# Nanobody mutations against a lactococcin 972 family bacteriocin

Our target was a lactococcin 972 family bacteriocin from Bacillales.

Target sequence: MFKFKTIAAGVLALGLLASNSTAFAYSSSGQTFTKSWEKSSTGTNWVINYGFNDLFINEDYTHTKHMTRSHIAQVVNGNGSHADSDKAGNWAGIEVTHKGSTIYYYIK

Starting nanobody, numbered sequentially along the chain: QLQLVESGGGLVQAGGSMRLSCAASGSIIGKSMGWHRQAPGKQRELVAAILGGRTYYDDSVKGRFTISRDNTKNTVYLQMNSLKVEDTAVYYCARLMGLGLLPLYWGQGTQVTVSS

Backbone model:
């Protein structure tokens, strides 16, 4: 059985109950890439921080932590799909040079 | 998490050069990496950072220090030239994260001592 979750405007979160995997998707909708920003979302045992960093480099990033499962932090931008994975209790994180007008961020 | 192991520190005379290495236990591609330092009695401070082809330097080291990386060796470098006594510190390689490039974790550190 598949669950669909919507988290914040312009975001569609997808849950895959039958596979015991859950993936949540977020986007940069409503954001610009002229000044740094970060958004956070949480679930029962996990967190995703995602955003744009312009302090000295322009990057799109996703950082995730899941307390009970292996998980993947993923960014999809104009430079393609990039991901990092880690074990329960550890942060996973990926940062890529910014490209594109709509950026997508996932915890898987 | 990556394990980070710094090497290359030691004693050097003012005006000299030194290259620090940071060996990571896995891929550093797509990961912000940097060097912090902590001088005696001071707070740990960011010295340099790198992601992709872009770099950051603290004003106190611009023009003297160069951060670089070799993705095939999973290694980050800090080339330090024209060293000054005030560069004396323990230098830490770090995985950086979030706004403000806060260190998520770092290695054991390597001592750099610059003598006059």
């Amino acid at each position: 059985m598949f669950k669909f979750k919507t988290i914040a405007a312009g975001v569609l979160a997808l849950g895959l109950l039958a596979s015991n995997s859950t993936a949540f998707a977020y986007s940069s909708s409503g954001q610009t890439f002229t000044k740094s920003w970060e958004k956070s979302s949480t679930g029962t045992n996990w967190v995703i921080n995602y955003g744009f960093n312009d302090l000295f480099i322009n990057e799109d990033y996703t950082h995730t932590k899941h307390m009970t499962r292996s998980h993947i932090a993923q960014v999809v931008n104009g430079n393609g799909s990039h991901a990092d994975s880690d074990k329960a209790g550890n942060w996973a994180g990926i940062e890529v040079t910014h490209k594109g007008s709509t950026i997508y961020y996932y915890i898987k | 998490q990556l394990q980070l192991v710094e090497s290359g520190g030691g004693l050097v005379q003012a005006g000299g050069s030194m290259r620090l290495s940071c060996a990571a236990s896995g891929s550093i591609i797509g990961k912000s990496m940097g060097w912090h330092r902590q001088a005696p009695g001071k707070q740990r401070e960011l010295v340099a950072a790198i992601l992709g082809g872009r770099t950051y330097y603290d004003d106190s080291v611009k023009g003297r220090f160069t951060i670089s990386r070799d993705n095939t060796k999973n290694t980050v470098y800090l080339q330090m030239n024209s060293l000054k006594v005030e560069d004396t510190a323990v230098y830490y390689c770090a995985r950086l994260m979030g706004l403000g490039l806060l260190p998520l974790y770092w290695g054991q550190g390597t001592q750099v001592t610059v003598s006059s």

All structures and binding effects here were predicted, so experiments might tell a different story.

## 1. Leu99Lys

We began in the binder's CDR3 with Leu99Lys, and the modelled interaction got stronger. Leucine had rested against target Ser36 and Asn53. Lysine lay along Ser36 and Trp37, while its backbone hydrogen-bonded to Asn53 and Tyr61. No salt bridge appeared, so the benefit may have come from how the loop settled. This variant became our reference, the best design so far.

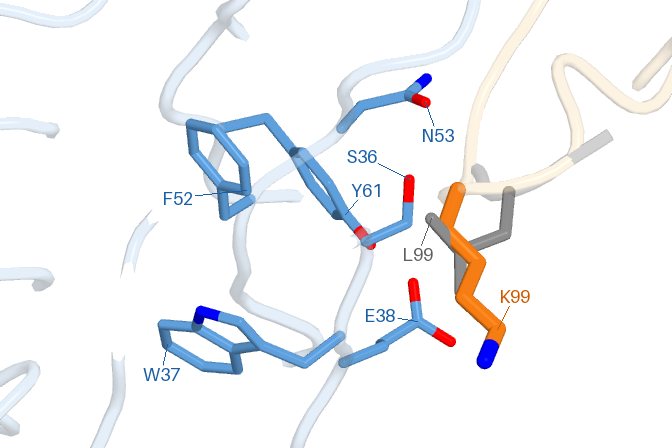
Leu99Lys, with the old side chain gray, the new one orange, and target residues including Ser36, Trp37, Asn53 and Tyr61 blue. Throughout, dashed lines are the polar contacts of just the one model drawn; the text counts only contacts that most of the models share.

## 2. Gly30Asp + Tyr56Gly + Arg95Ile

Gly30Asp + Tyr56Gly + Arg95Ile, one mutation in each CDR, weakened the modelled interaction. The variant could not be placed reliably, leaving us only the old contacts to read. Binder Gly30 had shared a backbone hydrogen bond with target Glu95, and binder Tyr56 had touched target Phe56. Binder Arg95 had bonded to the target's Gly93 backbone and formed a salt bridge with Glu95. Isoleucine can do neither, though any of the mutations could have contributed. We kept the reference.

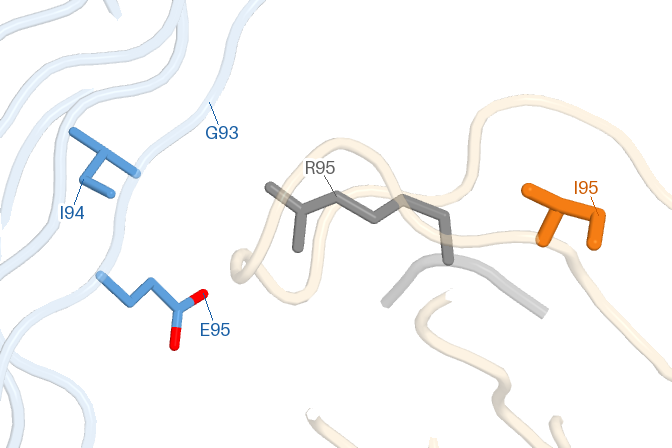
Arg95Ile beside target Gly93, Ile94 and Glu95.

## 3. Leu96Tyr + Met97Phe

With Leu96Tyr + Met97Phe in CDR3, the modelled interaction became far weaker. Binder Leu96 had only grazed target Glu95, whereas Met97 had nestled against target His63 and Trp91. Perhaps adjacent aromatic rings were too bulky here, but no trustworthy arrangement emerged to check that idea. Both mutations were dropped.

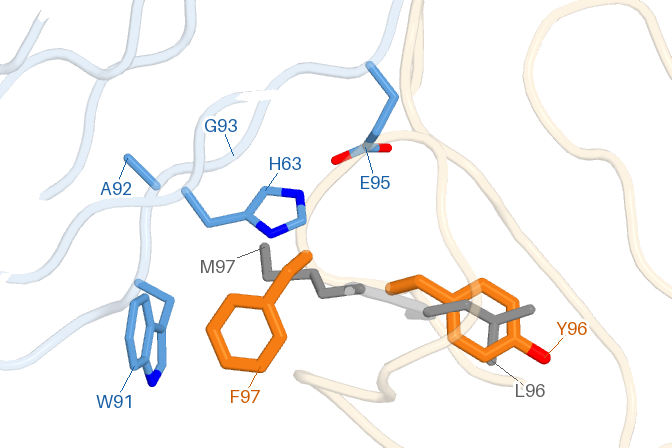
Leu96Tyr + Met97Phe laid onto the earlier design's pose, near target His63, Trp91 and Glu95.

## 4. Gly30Asn

Next came Gly30Asn in CDR1, which made the modelled interaction far stronger. Asparagine preserved glycine's backbone-to-backbone hydrogen bond with target Glu95. It also hydrogen-bonded to target His82 and leaned against Ile94 and Val96. A small polar side chain apparently reached surface that glycine had left unused, without disturbing the backbone pairing. Asn30 joined the reference.

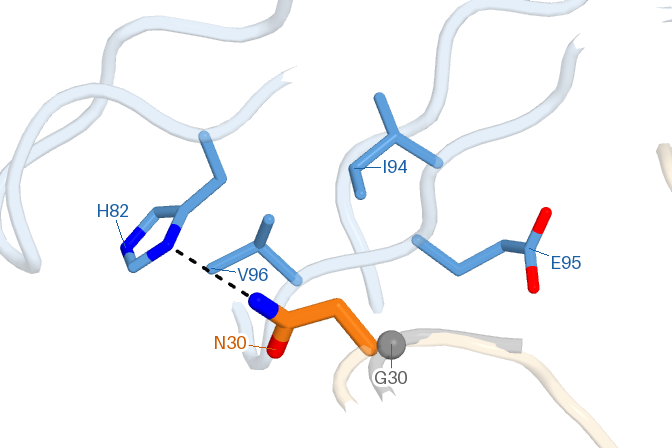
Gly30Asn with target His82, Ile94, Glu95 and Val96.

## 5. Arg54Ser + Tyr56Lys + Leu101Phe

Arg54Ser + Tyr56Lys + Leu101Phe left the modelled interaction about the same. In CDR2, position 54 traded target Ile57 for Phe56, while Lys56 stayed on target Phe56 and added a hydrogen bond to the Leu55 backbone. In CDR3, Phe101 covered target Leu55 as well as Phe56. Elsewhere, though, binder Asn30 and Lys99 lost their bonds to target His82 and Tyr61, respectively. Gains and losses may have cancelled, and the reference stood.

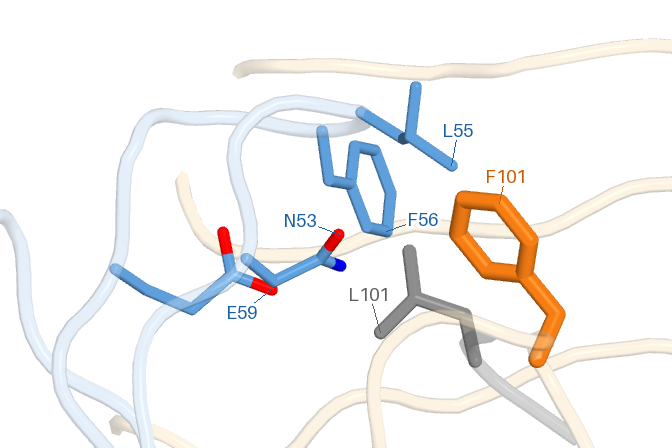
Leu101Phe near target Asn53, Leu55, Phe56 and Glu59.

## 6. Ile50Leu

Ile50Leu, in CDR2, weakened the modelled interaction sharply. Neither isomer held a steady contact with the target, but the neighbours changed. Binder Ala49 lost target Phe56, and binder Leu51 lost Glu59 and Glu95, although the binder's Gly52 backbone gained bonds to target Glu59 and Thr97. The damage was probably indirect, with different side-chain branching reshaping the loop. Isoleucine stayed.

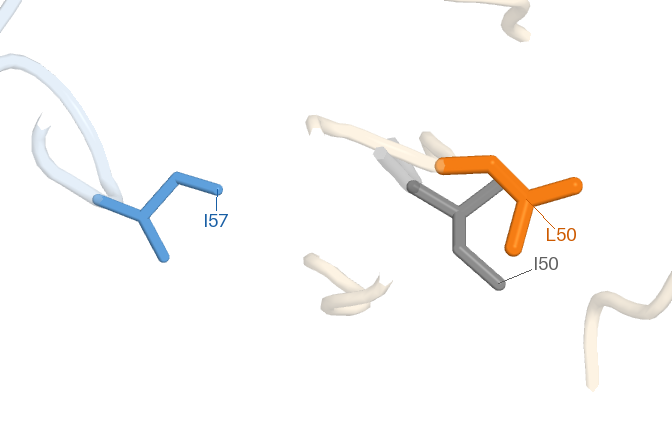
Ile50Leu with target Ile57.

## 7. Ser32His

After Ser32His in CDR1, the modelled interaction was much weaker. Histidine kept the backbone bond to target Glu95 but gave up serine's additional hydrogen bond to it, instead bonding to Glu59 and pressing against Phe56, Glu59 and Glu95. Meanwhile, binder Ala49 and Leu51 lost the same contacts as in step 6. In this setting, the ring may have competed with CDR2 for room. We retained serine.

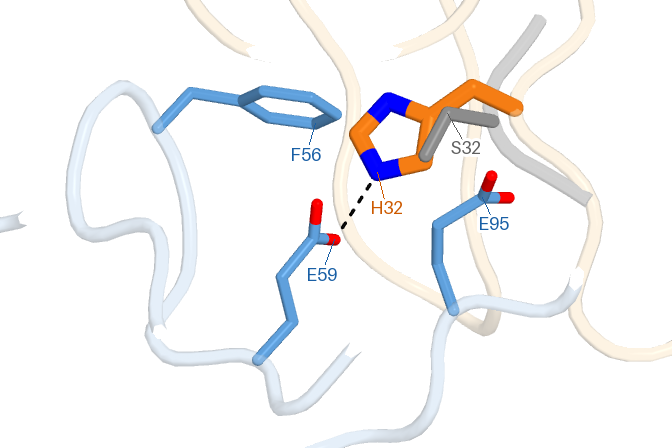
Ser32His among target Phe56, Glu59 and Glu95.

## 8. Met97Asn

Back in CDR3, Met97Asn produced a far weaker modelled interaction, with no dependable placement of the binder. Methionine had lain against the rings of target His63 and Trp91. Asparagine is shorter and more polar, and presumably could not replace that flexible, greasy contact. The reference kept Met97.

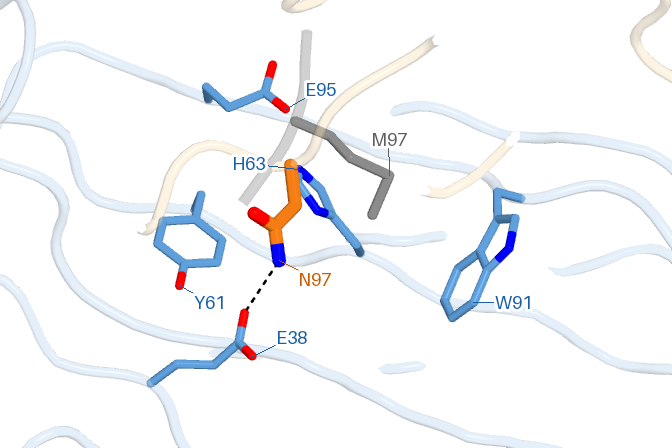
Met97Asn with target residues including Tyr61, His63 and Trp91.

## 9. Ala49Met + Arg95Asp

Ala49Met + Arg95Asp greatly weakened the modelled interaction, and the binder's position became uncertain. Ala49 in CDR2 had touched target Phe56, while binder Arg95 had engaged target Gly93 and Glu95. Aspartate would put a negative charge near that glutamate, making repulsion plausible, but the bulkier methionine could also have mattered. Neither was carried forward.

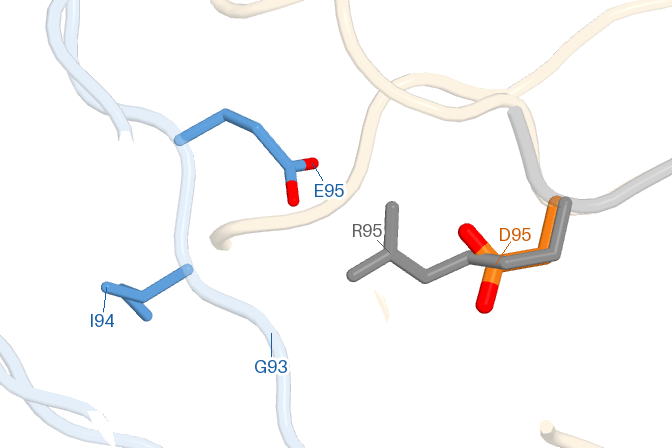
Arg95Asp laid onto the earlier design's pose, beside target Gly93, Ile94 and Glu95.

## 10. Met97Leu

With Met97Leu, the modelled interaction came out far weaker. Leucine still touched target His63 but no longer reached Trp91. Taken with step 8, this suggested that being hydrophobic was not enough: the site seemed to need methionine's long, unbranched chain to span both rings. Methionine remained.

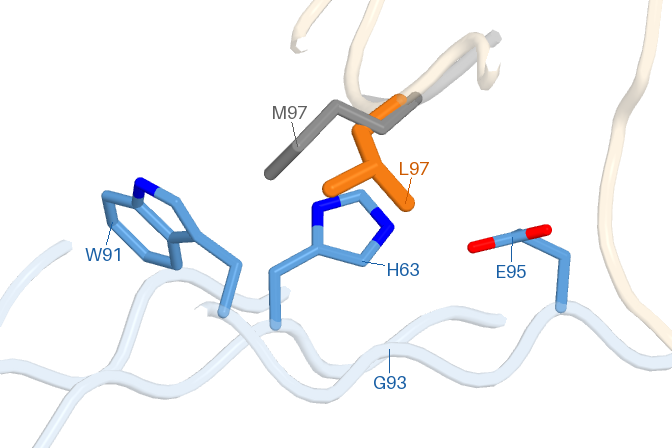
Met97Leu with target His63, Trp91, Gly93 and Glu95.

## 11. Leu51Tyr + Arg95Asn + Leu104Val

Leu51Tyr + Arg95Asn + Leu104Val made the modelled interaction much weaker. In CDR2, Tyr51 kept leucine's contacts with target Ile57, Glu59 and Glu95, added Phe56 and Val96, and hydrogen-bonded to the target backbone from Glu95 to Thr97. In CDR3, Val104 still touched target Trp91. However, binder Asn95 had no lasting partner, and binder Asn30 and Ser32 lost hydrogen bonds to target His82 and Glu95, respectively. Even with some gains elsewhere, the new contacts apparently could not repay those losses and the missing salt bridge. We set the variant aside.

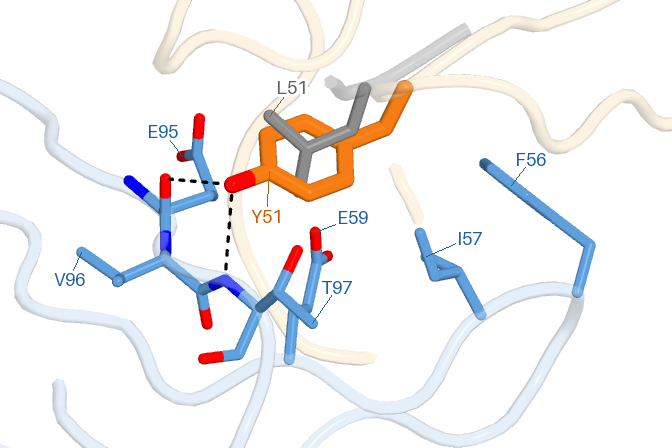
Leu51Tyr with target Phe56, Ile57, Glu59, Glu95, Val96 and Thr97.

## 12. Arg54Lys + Leu96Arg + Pro103Arg

Arg54Lys + Leu96Arg + Pro103Arg strengthened the modelled interaction. Binder Lys54 kept target Ile57 and added Thr97. Where Leu96 had hardly met the target, Arg96 lay against its Asn53 and Tyr61 and formed a salt bridge with Glu59. Binder position 103 made no steady contact before or after. Neighbouring contacts shifted both ways: binder Leu51 gained target Val96, for instance, while binder Leu104 left Trp91. The new charge pair was a likely contributor, though this step did not isolate it. All three mutations entered the reference.

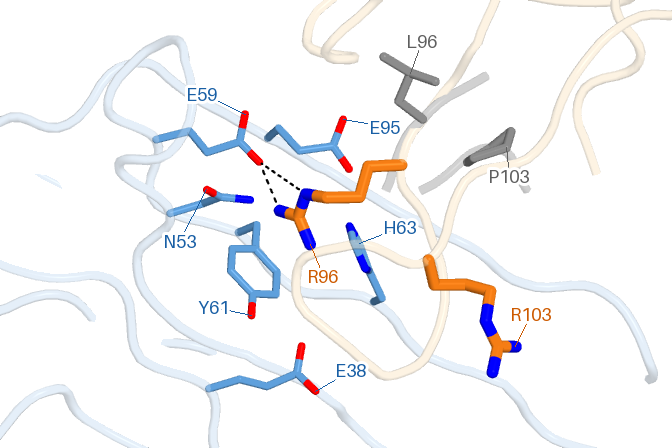
Leu96Arg + Pro103Arg with target residues including Glu38, Asn53, Glu59 and Tyr61.

## 13. Gly53Glu

Gly53Glu in CDR2 made no appreciable difference to the modelled interaction. Neither glycine nor glutamate engaged the target consistently, so the added charge probably faced solvent. The reference was unchanged.

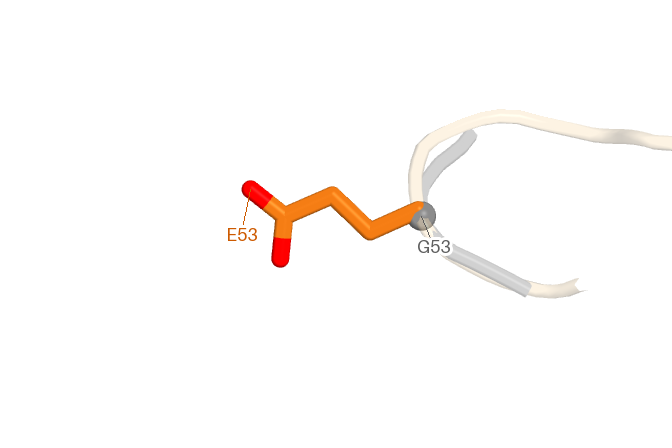
Gly53Glu, with no target residue close enough to be drawn.

## 14. Ser32Phe + Gly98Leu

Under Ser32Phe + Gly98Leu, the modelled interaction grew weaker. Binder Ser32 had by now been hydrogen-bonding to target Glu59. Phenylalanine lost that bond, kept the backbone bond to Glu95, and spread onto Phe56 and Ile57. In CDR3, Leu98 touched target Tyr61 but lacked glycine's backbone bonds to Asn49 and His63. Trading hydrogen bonds for bulk may have hurt at either position, and we kept neither mutation.

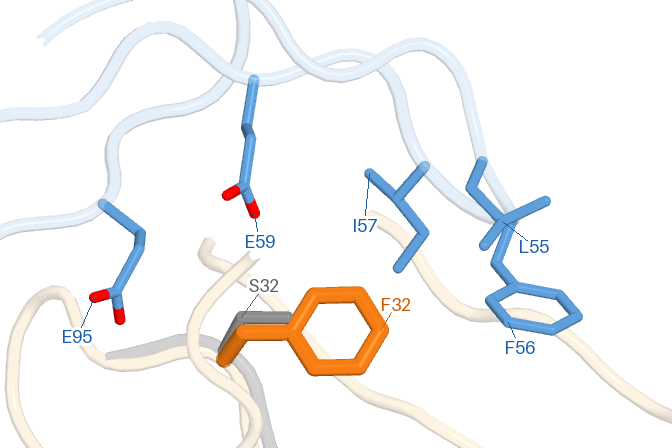
Ser32Phe near target Leu55, Phe56, Ile57, Glu59 and Glu95.

## 15. Gly53Glu + Lys99Leu

Gly53Glu + Lys99Leu left the modelled interaction essentially level. Binder Glu53 again found no steady partner. Lys99 had been touching target Asn49 in this reference, and leucine settled against Ser36, Trp37 and Glu38 instead. This reversed step 1 without an evident cost, suggesting that lysine's advantage depended on its surroundings. The reference held, with Lys99.

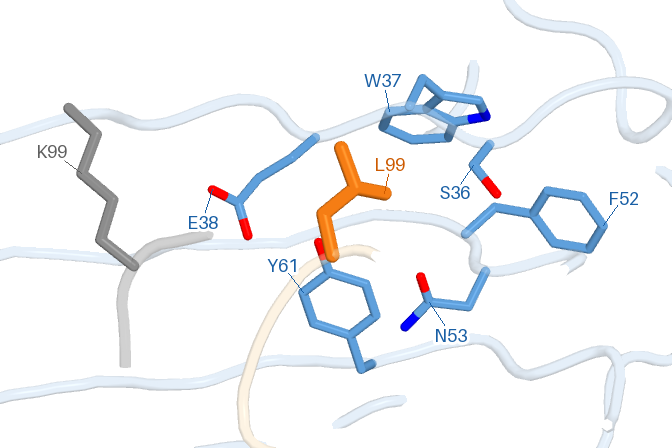
Lys99Leu, with the old binder laid onto the new pose, near target Ser36, Trp37 and Glu38.

## 16. Ser32His + Leu102Asp

Ser32His + Leu102Asp gave a stronger modelled interaction. Histidine matched serine's contacts, hydrogen-bonding to target Glu59 and holding Glu95 through packing and a backbone bond. In CDR3, Asp102 gave up leucine's contact with target Leu55, while binder Met97 gained a backbone bond to target His63 and contact with Gly93.

Why did this differ from step 7? The mutations from step 12 may have helped accommodate histidine, or Asp102 may have let CDR3 settle differently. The contacts did not resolve it. Both mutations joined the reference.

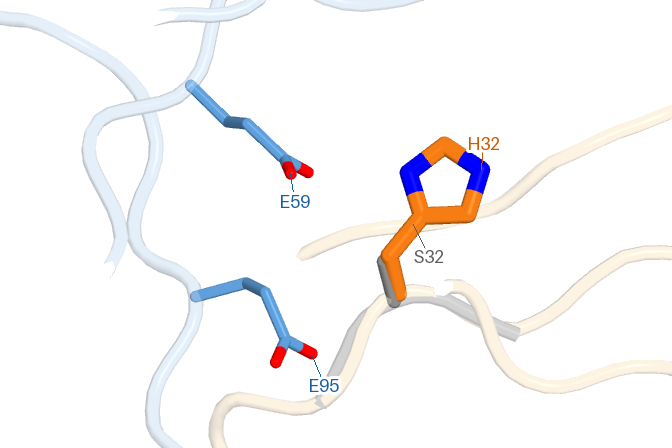
Ser32His beside target Glu59 and Glu95.

## 17. Arg96Ser

Arg96Ser in CDR3 weakened the modelled interaction by a wide margin. Arginine had rested on target Asn53, bonded to the Leu55 backbone and paired with Glu59. Serine merely brushed Asn53 and Glu95. Binder Tyr56, Met97 and Leu101 also lost contacts, with target Ile57, Gly93 and Phe56, respectively. This single mutation supported the idea that arginine's reach and charge steadied the surrounding interface. Arg96 stayed.

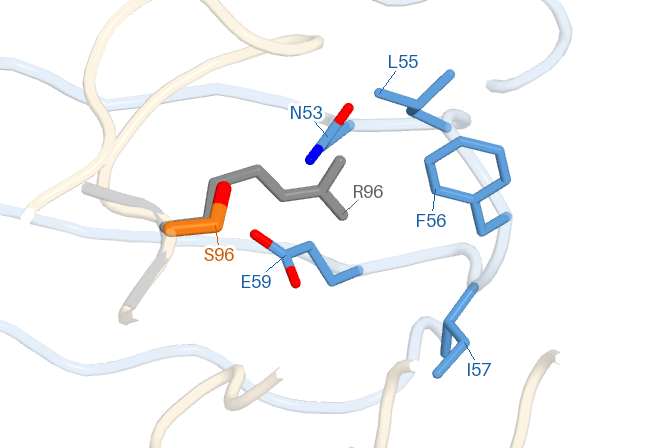
Arg96Ser with target Asn53, Leu55, Phe56, Ile57 and Glu59.

## What the predictions favored

The best design overall was the reference from step 16, carrying Gly30Asn + Ser32His + Arg54Lys + Leu96Arg + Leu99Lys + Leu102Asp + Pro103Arg. Its modelled interaction was far stronger than the starting design's, and its interface was predicted with confidence.

Final sequence: QLQLVESGGGLVQAGGSMRLSCAASGSIINKHMGWHRQAPGKQRELVAAILGGKTYYDDSVKGRFTISRDNTKNTVYLQMNSLKVEDTAVYYCARRMGKGLDRLYWGQGTQVTVSS

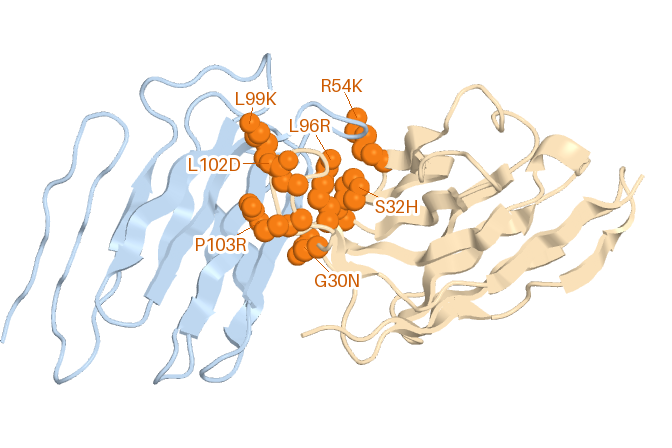
The whole final complex, with the target pale blue, the binder pale orange, and side chains that differ from the start as orange spheres.

So what did this target want? Above all, the predictions favored a CDR3 with long, positive side chains followed by a flexible hydrophobic one. Binder Arg95 paired with target Glu95, Arg96 paired with target Glu59, and Met97 spanned target His63 and Trp91. Single mutations supported positions 96 and 97. The case for Arg95 was less direct, since it was only replaced alongside other residues.

In CDR1, the predictions favored asparagine at position 30, reaching target His82 while keeping its backbone bond to Glu95. Position 32 seemed to suit a hydrogen-bonding side chain, with histidine acceptable only in some surroundings. Around this core, binder Leu51, Tyr56 and Leu101 covered the target's hydrophobic loop from Leu55 to Ile57. Binder Lys31 and Arg103 formed salt bridges with target Asp84 and Glu38 in the final model, though neither was tested alone.

The predictions argued against shortening or removing the charge of the central arginines, replacing Met97 with a polar or branched residue, and assuming that a residue without target contacts, such as binder Ile50, was free to change. They favored adding contacts while keeping the central salt bridges and methionine packing intact.